The binder covered a largely hydrophobic surface of MabA, a bacterial 3-oxoacyl-[acyl-carrier-protein] reductase, where an exposed β-strand edge lay between helices. It was a 75-residue minibinder whose first strand paired with that edge, while its helix and the rest of its sheet rested on either side. All structures here were computed, so every effect on binding is a prediction and not a measurement.

Target sequence: MNAAGWDRTDQFLNATPEFAEKVVAINYLGPVHMCSAFLPGMIEAGGGRVVNLASDAGRVGSAGETIYAGAKGGVIALTKSLAREMARHQITVNCVCPGPTDTPLFAAQPEKLKEALVKAIPFRRLARPEEVAAPVLFFASDAASFITGQVISVSGGLTMAG

Starting binder: MKRREPVMVMVSAGDEPEEREELWEYLNAIIKAIEKYFGIDFDSADVFTERLDEDDEDSVFINILFDIEVDEEEE

Folding the sequences together gives this model.
């Protein structure tokens, strides 16, 4: 149960090399490959918008998700570095980090776990998927034309990073 | 003046079905927001999925690719 109980959620010392390599390949190298494949076309078009979806785990860490958190931290760093490189090409590169979100997978969790998580969130509720989509839309829009290299958490205040 | 500008929204999936299902919730919300705001009618050709390795059916990452109209500076 990787995402909701994240079945690969485990103590760091239990991870195999194969698991670690796959987590990094999917969560970090995948985004690298996609940027490499599509940025040249955006440069040719005279501009563009890149919005990465990372995770609050990449911003502040998450016990039981250590390797995943590292990969998502890599996406955050990738966002910032590409934003600097792509600025002369009129391409913005930004990142949205969801916190706990109300999904069917989360709804299936034990009630005590759900209550404890909600209690930790300053807004005392989970985000809705539409609330995660809103900043993605903002970064994609021309209202964000002067915003690049930025990372925003959608967490109801659970994550506050500067 | 208006010009078209490419947008890439990049989301990665884990290697478990449950993680992919949660990913699809985010994707659906993002696609709906884009369609509503920009007046775009997506089909499967505008959402690109790729496996990291052709033999790895559990590894997926997804790009939403579309163009928006933006204002151009006058000369």
């Amino acid at each position: 149960m990787n995402a909701a109980g994240w079945d690969r959620t485990d103590q760091f010392l239990n991870a195999t090399p194969e698991f670690a390599e796959k987590v990094v390949a999917i969560n970090y190298l995948g985004p690298v490959h996609m940027c490499s494949a599509f940025l040249p076309g955006m440069i040719e078009a005279g501009g563009g918008r890149v919005v990465n979806l990372a995770s609050d785990a990449g911003r502040v860490g998450s016990a039981g998700e250590t390797i995943y958190a590292g990969a998502k931290g890599g996406v955050i760093a990738l966002t910032k570095s590409l934003a600097r490189e792509m600025a002369r090409h009129q391409i913005t590169v930004n990142c949205v980090c969801p916190g706990p979100t109300d999904t069917p997978l989360f709804a299936a969790q034990p009630e005590k776990l759900k209550e404890a998580l909600v209690k930790a969130i300053p807004f005392r509720r989970l985000a809705r998927p539409e609330e995660v989509a809103a900043p993605v839309l903002f970064f994609a829009s021309d209202a964000a034309s002067f915003i690049t290299g930025q990372v925003i958490s959608v967490s109801g205040g659970l994550t506050m990073a500067g | 003046m208006k010009r078209r500008e490419p947008v890439m929204v990049m989301v990665s999936a884990g290697d478990e079905p449950e993680e992919r299902e949660e990913l699809w919730e985010y994707l659906n919300a993002i696609i709906k927001a884009i369609e509503k705001y920009f007046g775009i009618d997506f089909d499967s050709a505008d959402v690109f999925t790729e496996r990291l390795d052709e033999d790895d059916e559990d590894s997926v990452f997804i790009n939403i690719l579309f163009d928006i109209e933006v204002d151009e500076e006058e000369e």

Each variant made its swaps in the working design, the best binder so far, and was compared with it.

Where E19I/I30V/V70I was made, predicted affinity slipped. In the binder's helix, Ile30 had reached the target's Ala133 and Val136, but the shorter valine reached only Ala133, a possible cause. Binder position 19 stayed peripheral, and position 70 still met the target's Asp142.

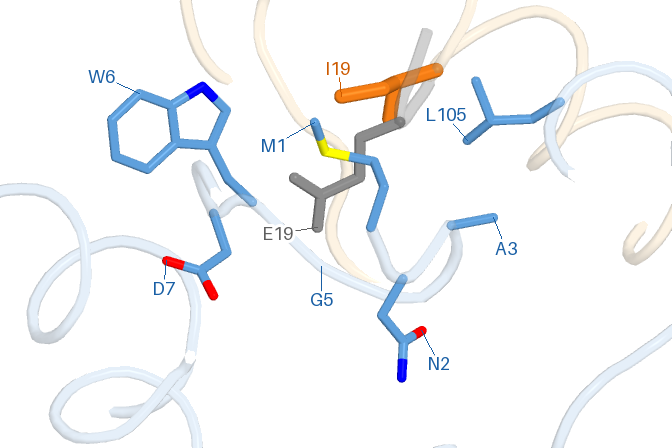
E19I near the target's Met1, Ala3, Gly5 and Leu105, with the old side chain gray, the new one orange and target residues blue. Throughout, dashed lines are the polar contacts of just the one model drawn; some don't hold up in repeat predictions, and the text doesn't count them.

In silico, A13R/I68Y lowered affinity. Both swaps enlarged marginal strand residues without gaining a firm contact. Arginine, like alanine, only grazed the target's Ile26, and tyrosine brushed its Asp142 alone, where isoleucine had also skirted Arg49 and Ala140.

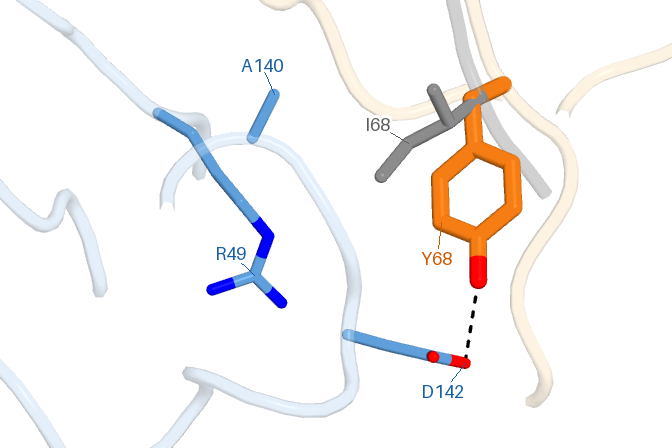
I68Y beside the target's Arg49, Ala140 and Asp142.

Following P17E/L23A/F42L, the binder was predicted to bind more tightly, and this became the working design. None of these loop and helix positions touched the target consistently, before or after, so the effect was presumably indirect. The binder's Ala33 and Tyr37 gained contact with the target's Leu137 and Ser141, respectively. Binder Ser12 traded a hydrogen bond to target Lys72 for one to the Ile26 backbone.

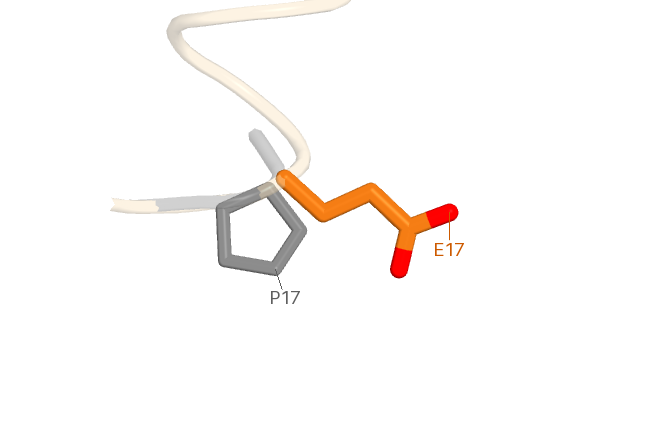
P17E, with no target residue close enough to draw.

When I34V/D71E was introduced, modelled binding held steady, and the working design stayed as it was. Both swaps were conservative and peripheral: old and new side chains alike skimmed the target's Leu137 from position 34 and its Asp142 from position 71.

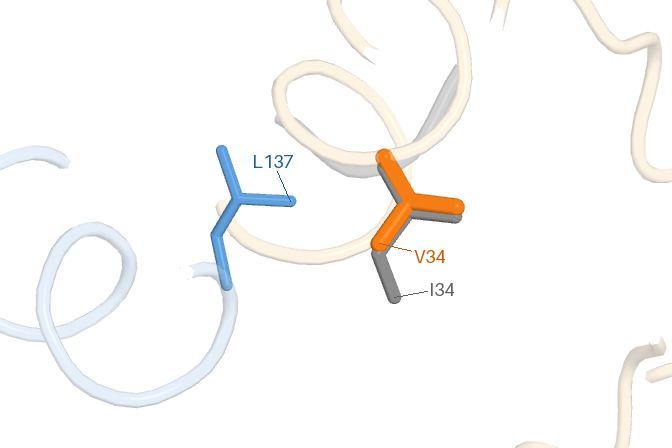
I34V next to the target's Leu137.

The takeaway for Y26F/A29I/L52A was that predicted binding deteriorated. Phenylalanine lacked the hydroxyl that had bonded to the target's Thr101, and its ring left Pro98 and Thr101 for Ala3 and Pro129. Isoleucine at binder position 29 found no new partners, while trimming loop residue Leu52 gave up the target's Ala25 and His33. Any of these could have contributed.

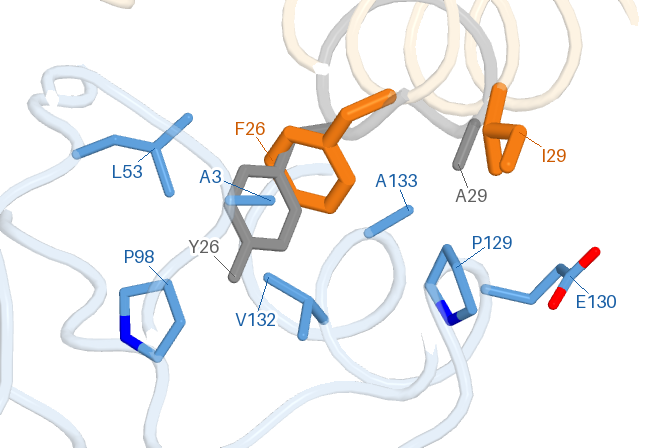
Y26F/A29I among the target's Leu53, Pro98, Pro129, Glu130 and Val132.

In the models, V9W/D71H appeared to compromise binding severely, and the binder could no longer be placed reliably. Val9, in its pairing strand, had rested against the target's Val136. Tryptophan may have been too bulky there, though histidine at the peripheral position 71 could not be excluded as a cause.

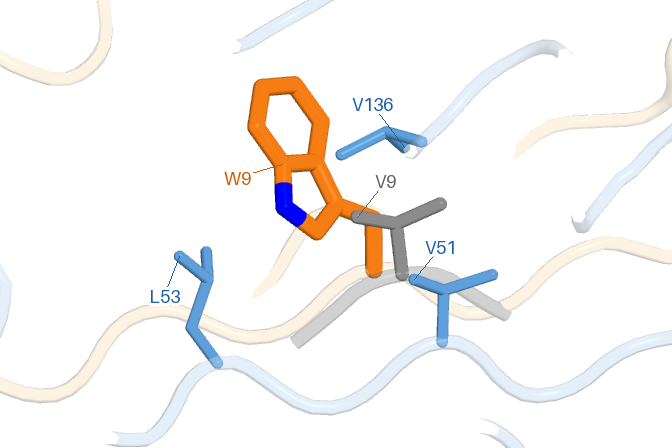
V9W with the target's Val51, Leu53 and Val136.

Where R3K/G14A/F61I was made, computed affinity was preserved, and the swaps were not kept. The binder's Lys3 gained a hydrogen bond to the target's Gly46 backbone, and position 14 still just brushed target Ile26. In the binder's third strand, isoleucine retained phenylalanine's contact with target Gly30 but lost Met34. Small gains and losses may have cancelled.

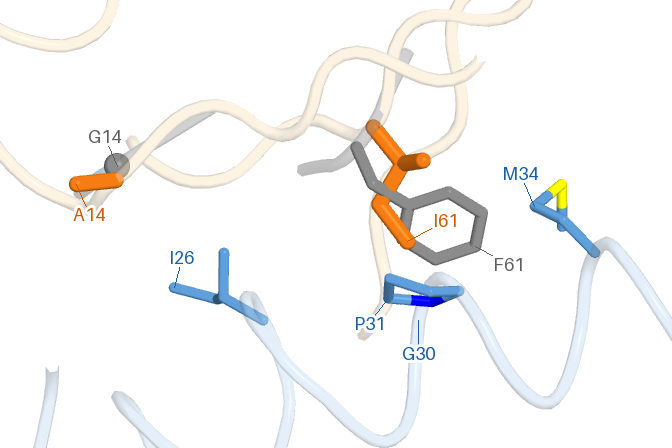
F61I/G14A facing the target's Ile26, Gly30, Pro31 and Met34.

In silico, D15P/E18G raised affinity, and both loop swaps were carried forward. Proline surrendered aspartate's salt bridge to the target's Lys22 but lay against Lys22 and Ile26, while glycine largely withdrew from target Leu105. The binder's Ser12 now hydrogen-bonded to the target's Asn27 and Lys72. Proline restricts a backbone and glycine frees it, so together they may have reseated the loop.

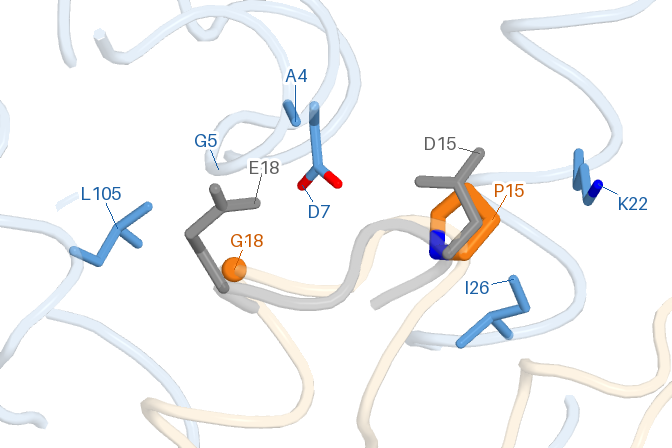
D15P/E18G near the target's Lys22, Ile26 and Leu105.

Following F61M/E75Q, tighter binding was predicted, and the pair joined the working design. Methionine kept the ring's contacts with the target's Gly30, Pro31 and Met34 and added Ile26, suggesting that a flexible hydrophobic chain followed this helix face well. Binder position 75 remained away from the target, making methionine the likelier contributor, although it was not tested alone.

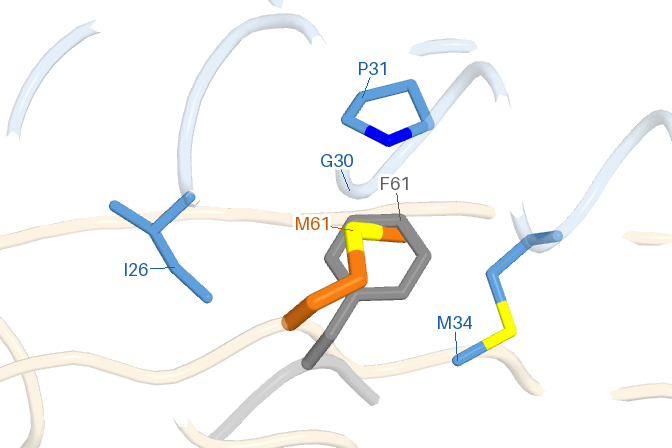
F61M against the target's Ile26, Gly30, Pro31 and Met34.

When S12I/I68F was introduced, predicted binding declined. At the end of the binder's pairing strand, isoleucine replaced serine's hydrogen bonds to the target's Asn27 and Lys72 with nonpolar contact along Ile26, Asn27 and Pro31. Leaving those polar groups without their partner was plausibly costly. Phenylalanine at binder position 68 leaned on target Asp142, a poor chemical match.

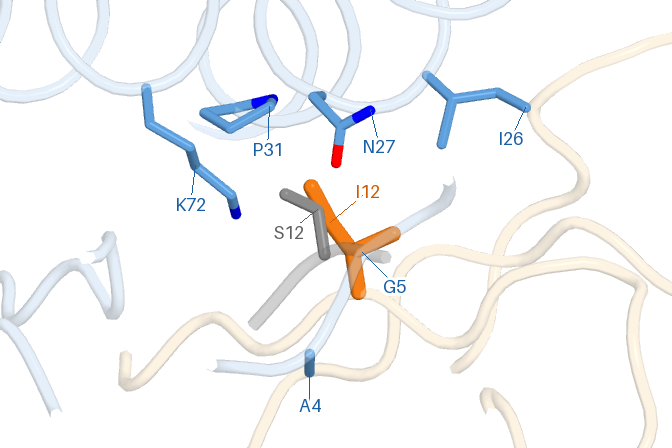
S12I among the target's Ile26, Asn27, Pro31 and Lys72.

For M10N/G14L, the takeaway was a steep fall in modelled binding. Asparagine preserved the strand's backbone pairing and bonded to the target's Asn52, but abandoned the hydrophobic patch of Pro31, Met34 and Cys35 that methionine had covered. In the binder's loop, leucine reached target Lys22, Val23 and Ile26, but glycine's backbone bond to Asn27 vanished and neighbouring Pro15 lost its earlier contacts. Both swaps offered plausible causes.

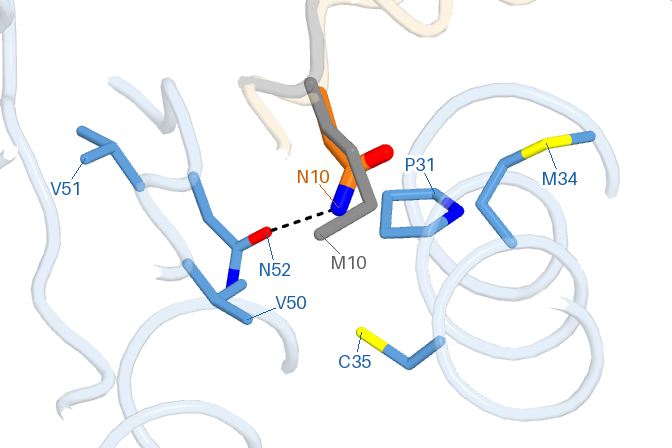
M10N beside the target's Pro31, Met34, Cys35 and Asn52.

By the calculations, Y26F/N63T appeared neutral, and it was not retained. This time phenylalanine kept tyrosine's place against the target's Leu53, Pro98, Thr101 and Val132, losing only the hydrogen bond. Threonine in the binder's third strand met target Met34 and Phe38, as asparagine had. The ring therefore seemed more important than its hydroxyl, and the earlier decline with Y26F probably involved its companion swaps.

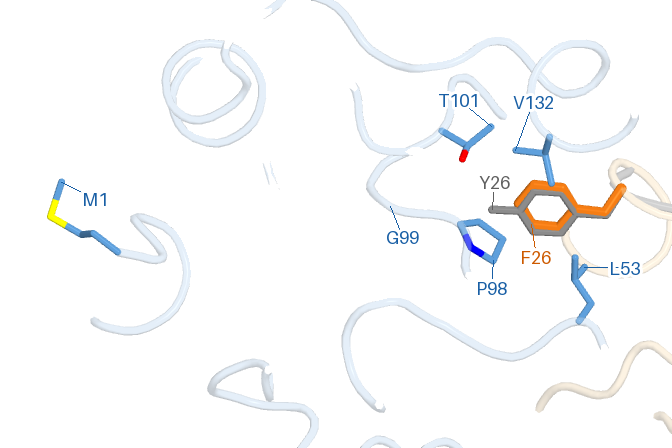
Y26F with the target's Leu53, Pro98, Thr101 and Val132.

Where P15I/E22K was made, predicted affinity dropped sharply. Isoleucine touched the same target residues as proline, Phe19, Lys22 and Val23, yet the binder's Ser12 lost its bonds to Asn27 and Lys72. In the binder's helix, reversing the charge at position 22 removed a hydrogen bond to target Thr103 and contact with Leu105. Loop shape, helix contacts or both may have suffered.

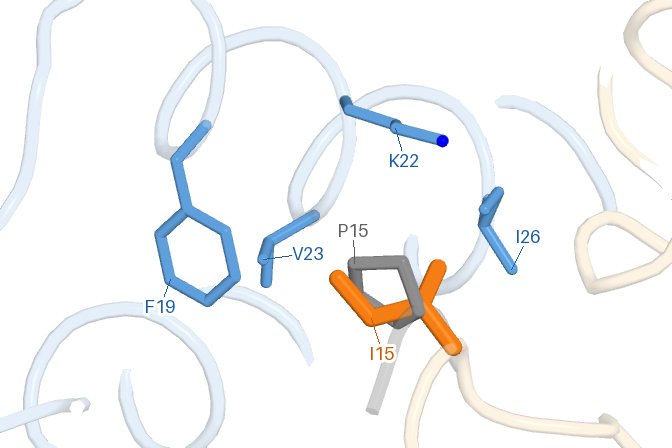
P15I against the target's Phe19, Lys22 and Val23.

In silico, E5Q/E19S left affinity about the same, and the working design stood. Early in the binder's first strand, glutamine replaced a salt bridge to the target's Arg49 with a hydrogen bond, suggesting that a neutral polar partner sufficed. Serine at position 19 gave up only a faint contact with target Leu105.

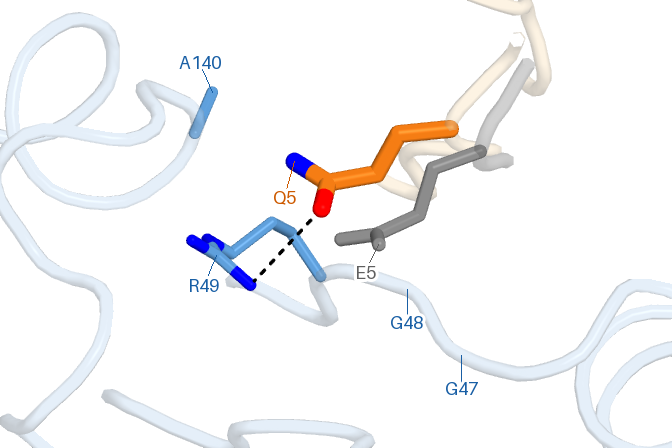
E5Q beside the target's Gly47, Gly48 and Arg49.

Following V7Y/A29H/I30L, the binder was expected to bind far less tightly, and the model gave no trustworthy arrangement for the complex. The original side chains had met the target's Arg49 from the strand, and its Pro129, Ala133 and Val136 from the helix. Added bulk or altered branching may have crowded these sites, but the new contacts could not be read.

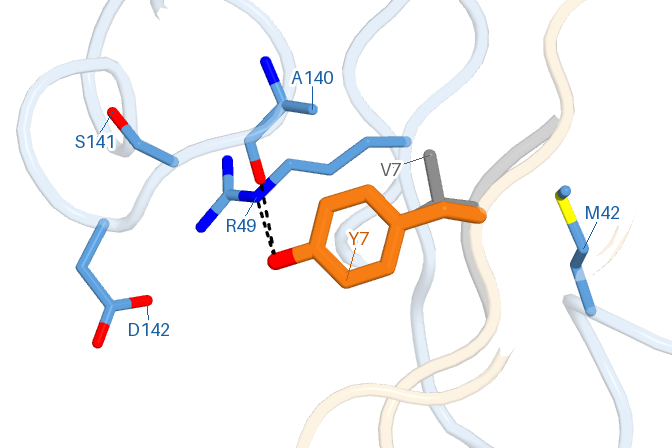
V7Y near the target's Met42, Arg49 and Ala140.

When V7L/E19Y was introduced, computed binding weakened. Leucine added the target's Ala140 to valine's contact with Arg49, and the formerly peripheral position 19 now bonded to target Glu65 and touched Tyr68. These gains did not explain the decline. Losses along the binder's strand might have, since Met8 left target Met42 and Met10 left Cys35.

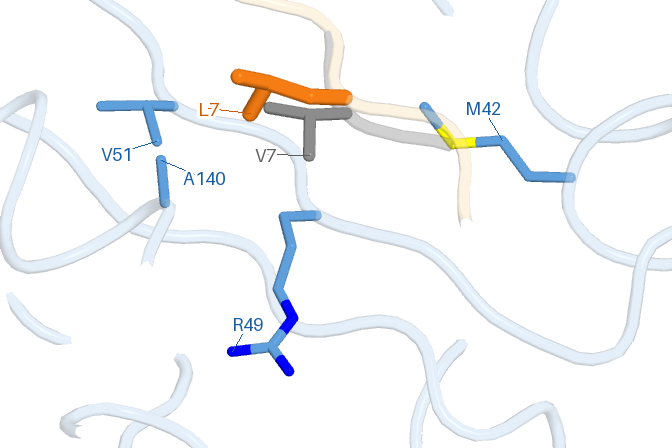
V7L among the target's Met42, Arg49, Val51 and Ala140.

The takeaway for V7N/A29F/R51Y was poorer predicted binding. Asparagine still met the target's Arg49, phenylalanine touched its Glu130 as well as Pro129, and binder loop position 51 stayed clear of the target. The contacts gave no clear reason, although asparagine generally suits a strand less well than valine.

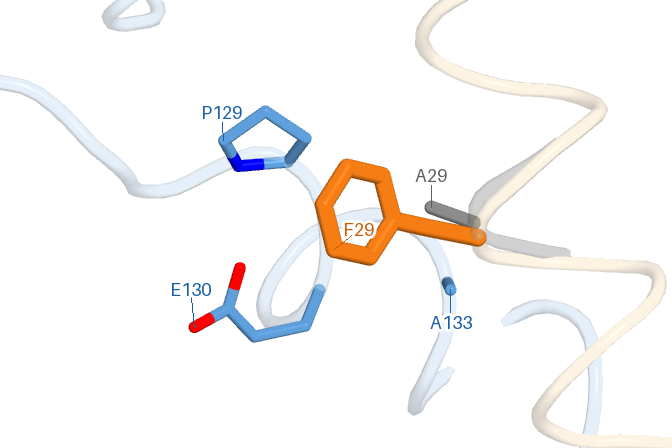
A29F facing the target's Pro129, Glu130 and Ala133.

In the models, M8D/R51T appeared to compromise binding greatly. The binder's Met8 had occupied a hydrophobic pocket formed by the target's Cys35, Phe38, Met42 and Val50. Aspartate kept the backbone pairing but reached only Phe38, and burying a charge there would be expensive. It was the likelier cause, since binder position 51 made no lasting contact either way.

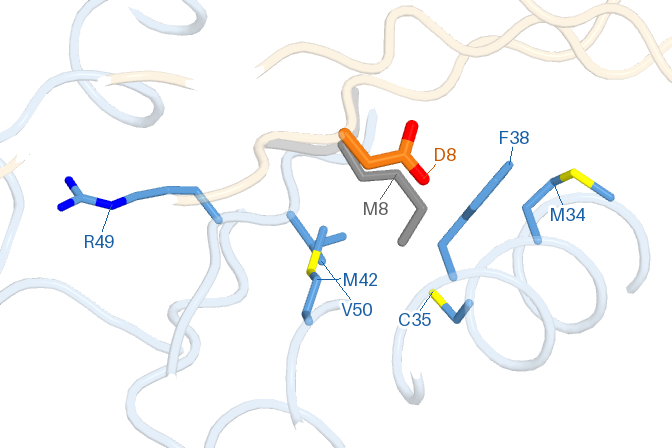
M8D beside the target's Cys35, Phe38, Met42 and Val50.

Where P15V/F38P/E74Q was made, predicted affinity fell steeply. Valine lost proline's contact with the target's Phe19, and the binder's Ser12 again lost its bonds to Asn27 and Lys72. Proline at binder position 38 removed the ring that had covered target Leu137 and Ser141, and may also have distorted the helix. Position 74 stayed outside the interface.

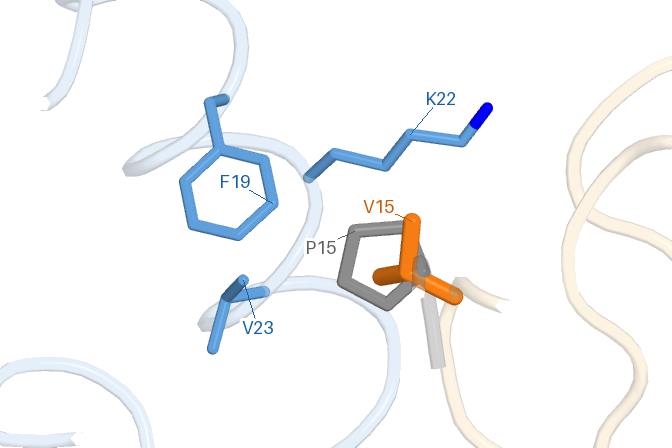
P15V near the target's Phe19, Lys22 and Val23.

The best design overall combined P17E/L23A/F42L, D15P/E18G and F61M/E75Q. It was predicted to bind far better than the starting binder, with a confidently modelled interface.

Final binder: MKRREPVMVMVSAGPEEGEREEAWEYLNAIIKAIEKYFGIDLDSADVFTERLDEDDEDSVMINILFDIEVDEEEQ

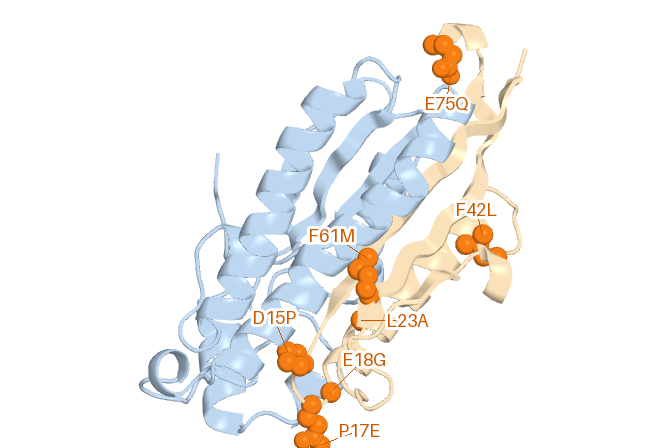
The whole final complex, with the target pale blue, the binder pale orange and side chains that differ from the start as orange spheres.

Because swaps always came in groups, preferences at single positions remained inferences. The predictions favored a binder strand paired with the target's Arg49, Val51 and Leu53, carrying long hydrophobic side chains at positions 8 and 10 and compact valines at 7 and 9. They favored a small polar Ser12 for the target's Asn27 and Lys72, followed by a loop with Gly14, Pro15 and Gly18. On one flank, the binder's flexible Met61 suited the target helix from Ile26 to Met34. On the other, the binder's helix did best with Glu22, an aromatic ring at 26, a small Ala29, and hydrophobic Ile30 and Phe38.

The models argued against charged or polar residues at binder positions 8 and 10, extra bulk at 7, 9 and 29, replacing Pro15 with a branched residue, and proline at 38. The salt bridge from binder Glu5 and the hydroxyl of binder Tyr26 seemed dispensable, while larger side chains at the rim brought no predicted benefit.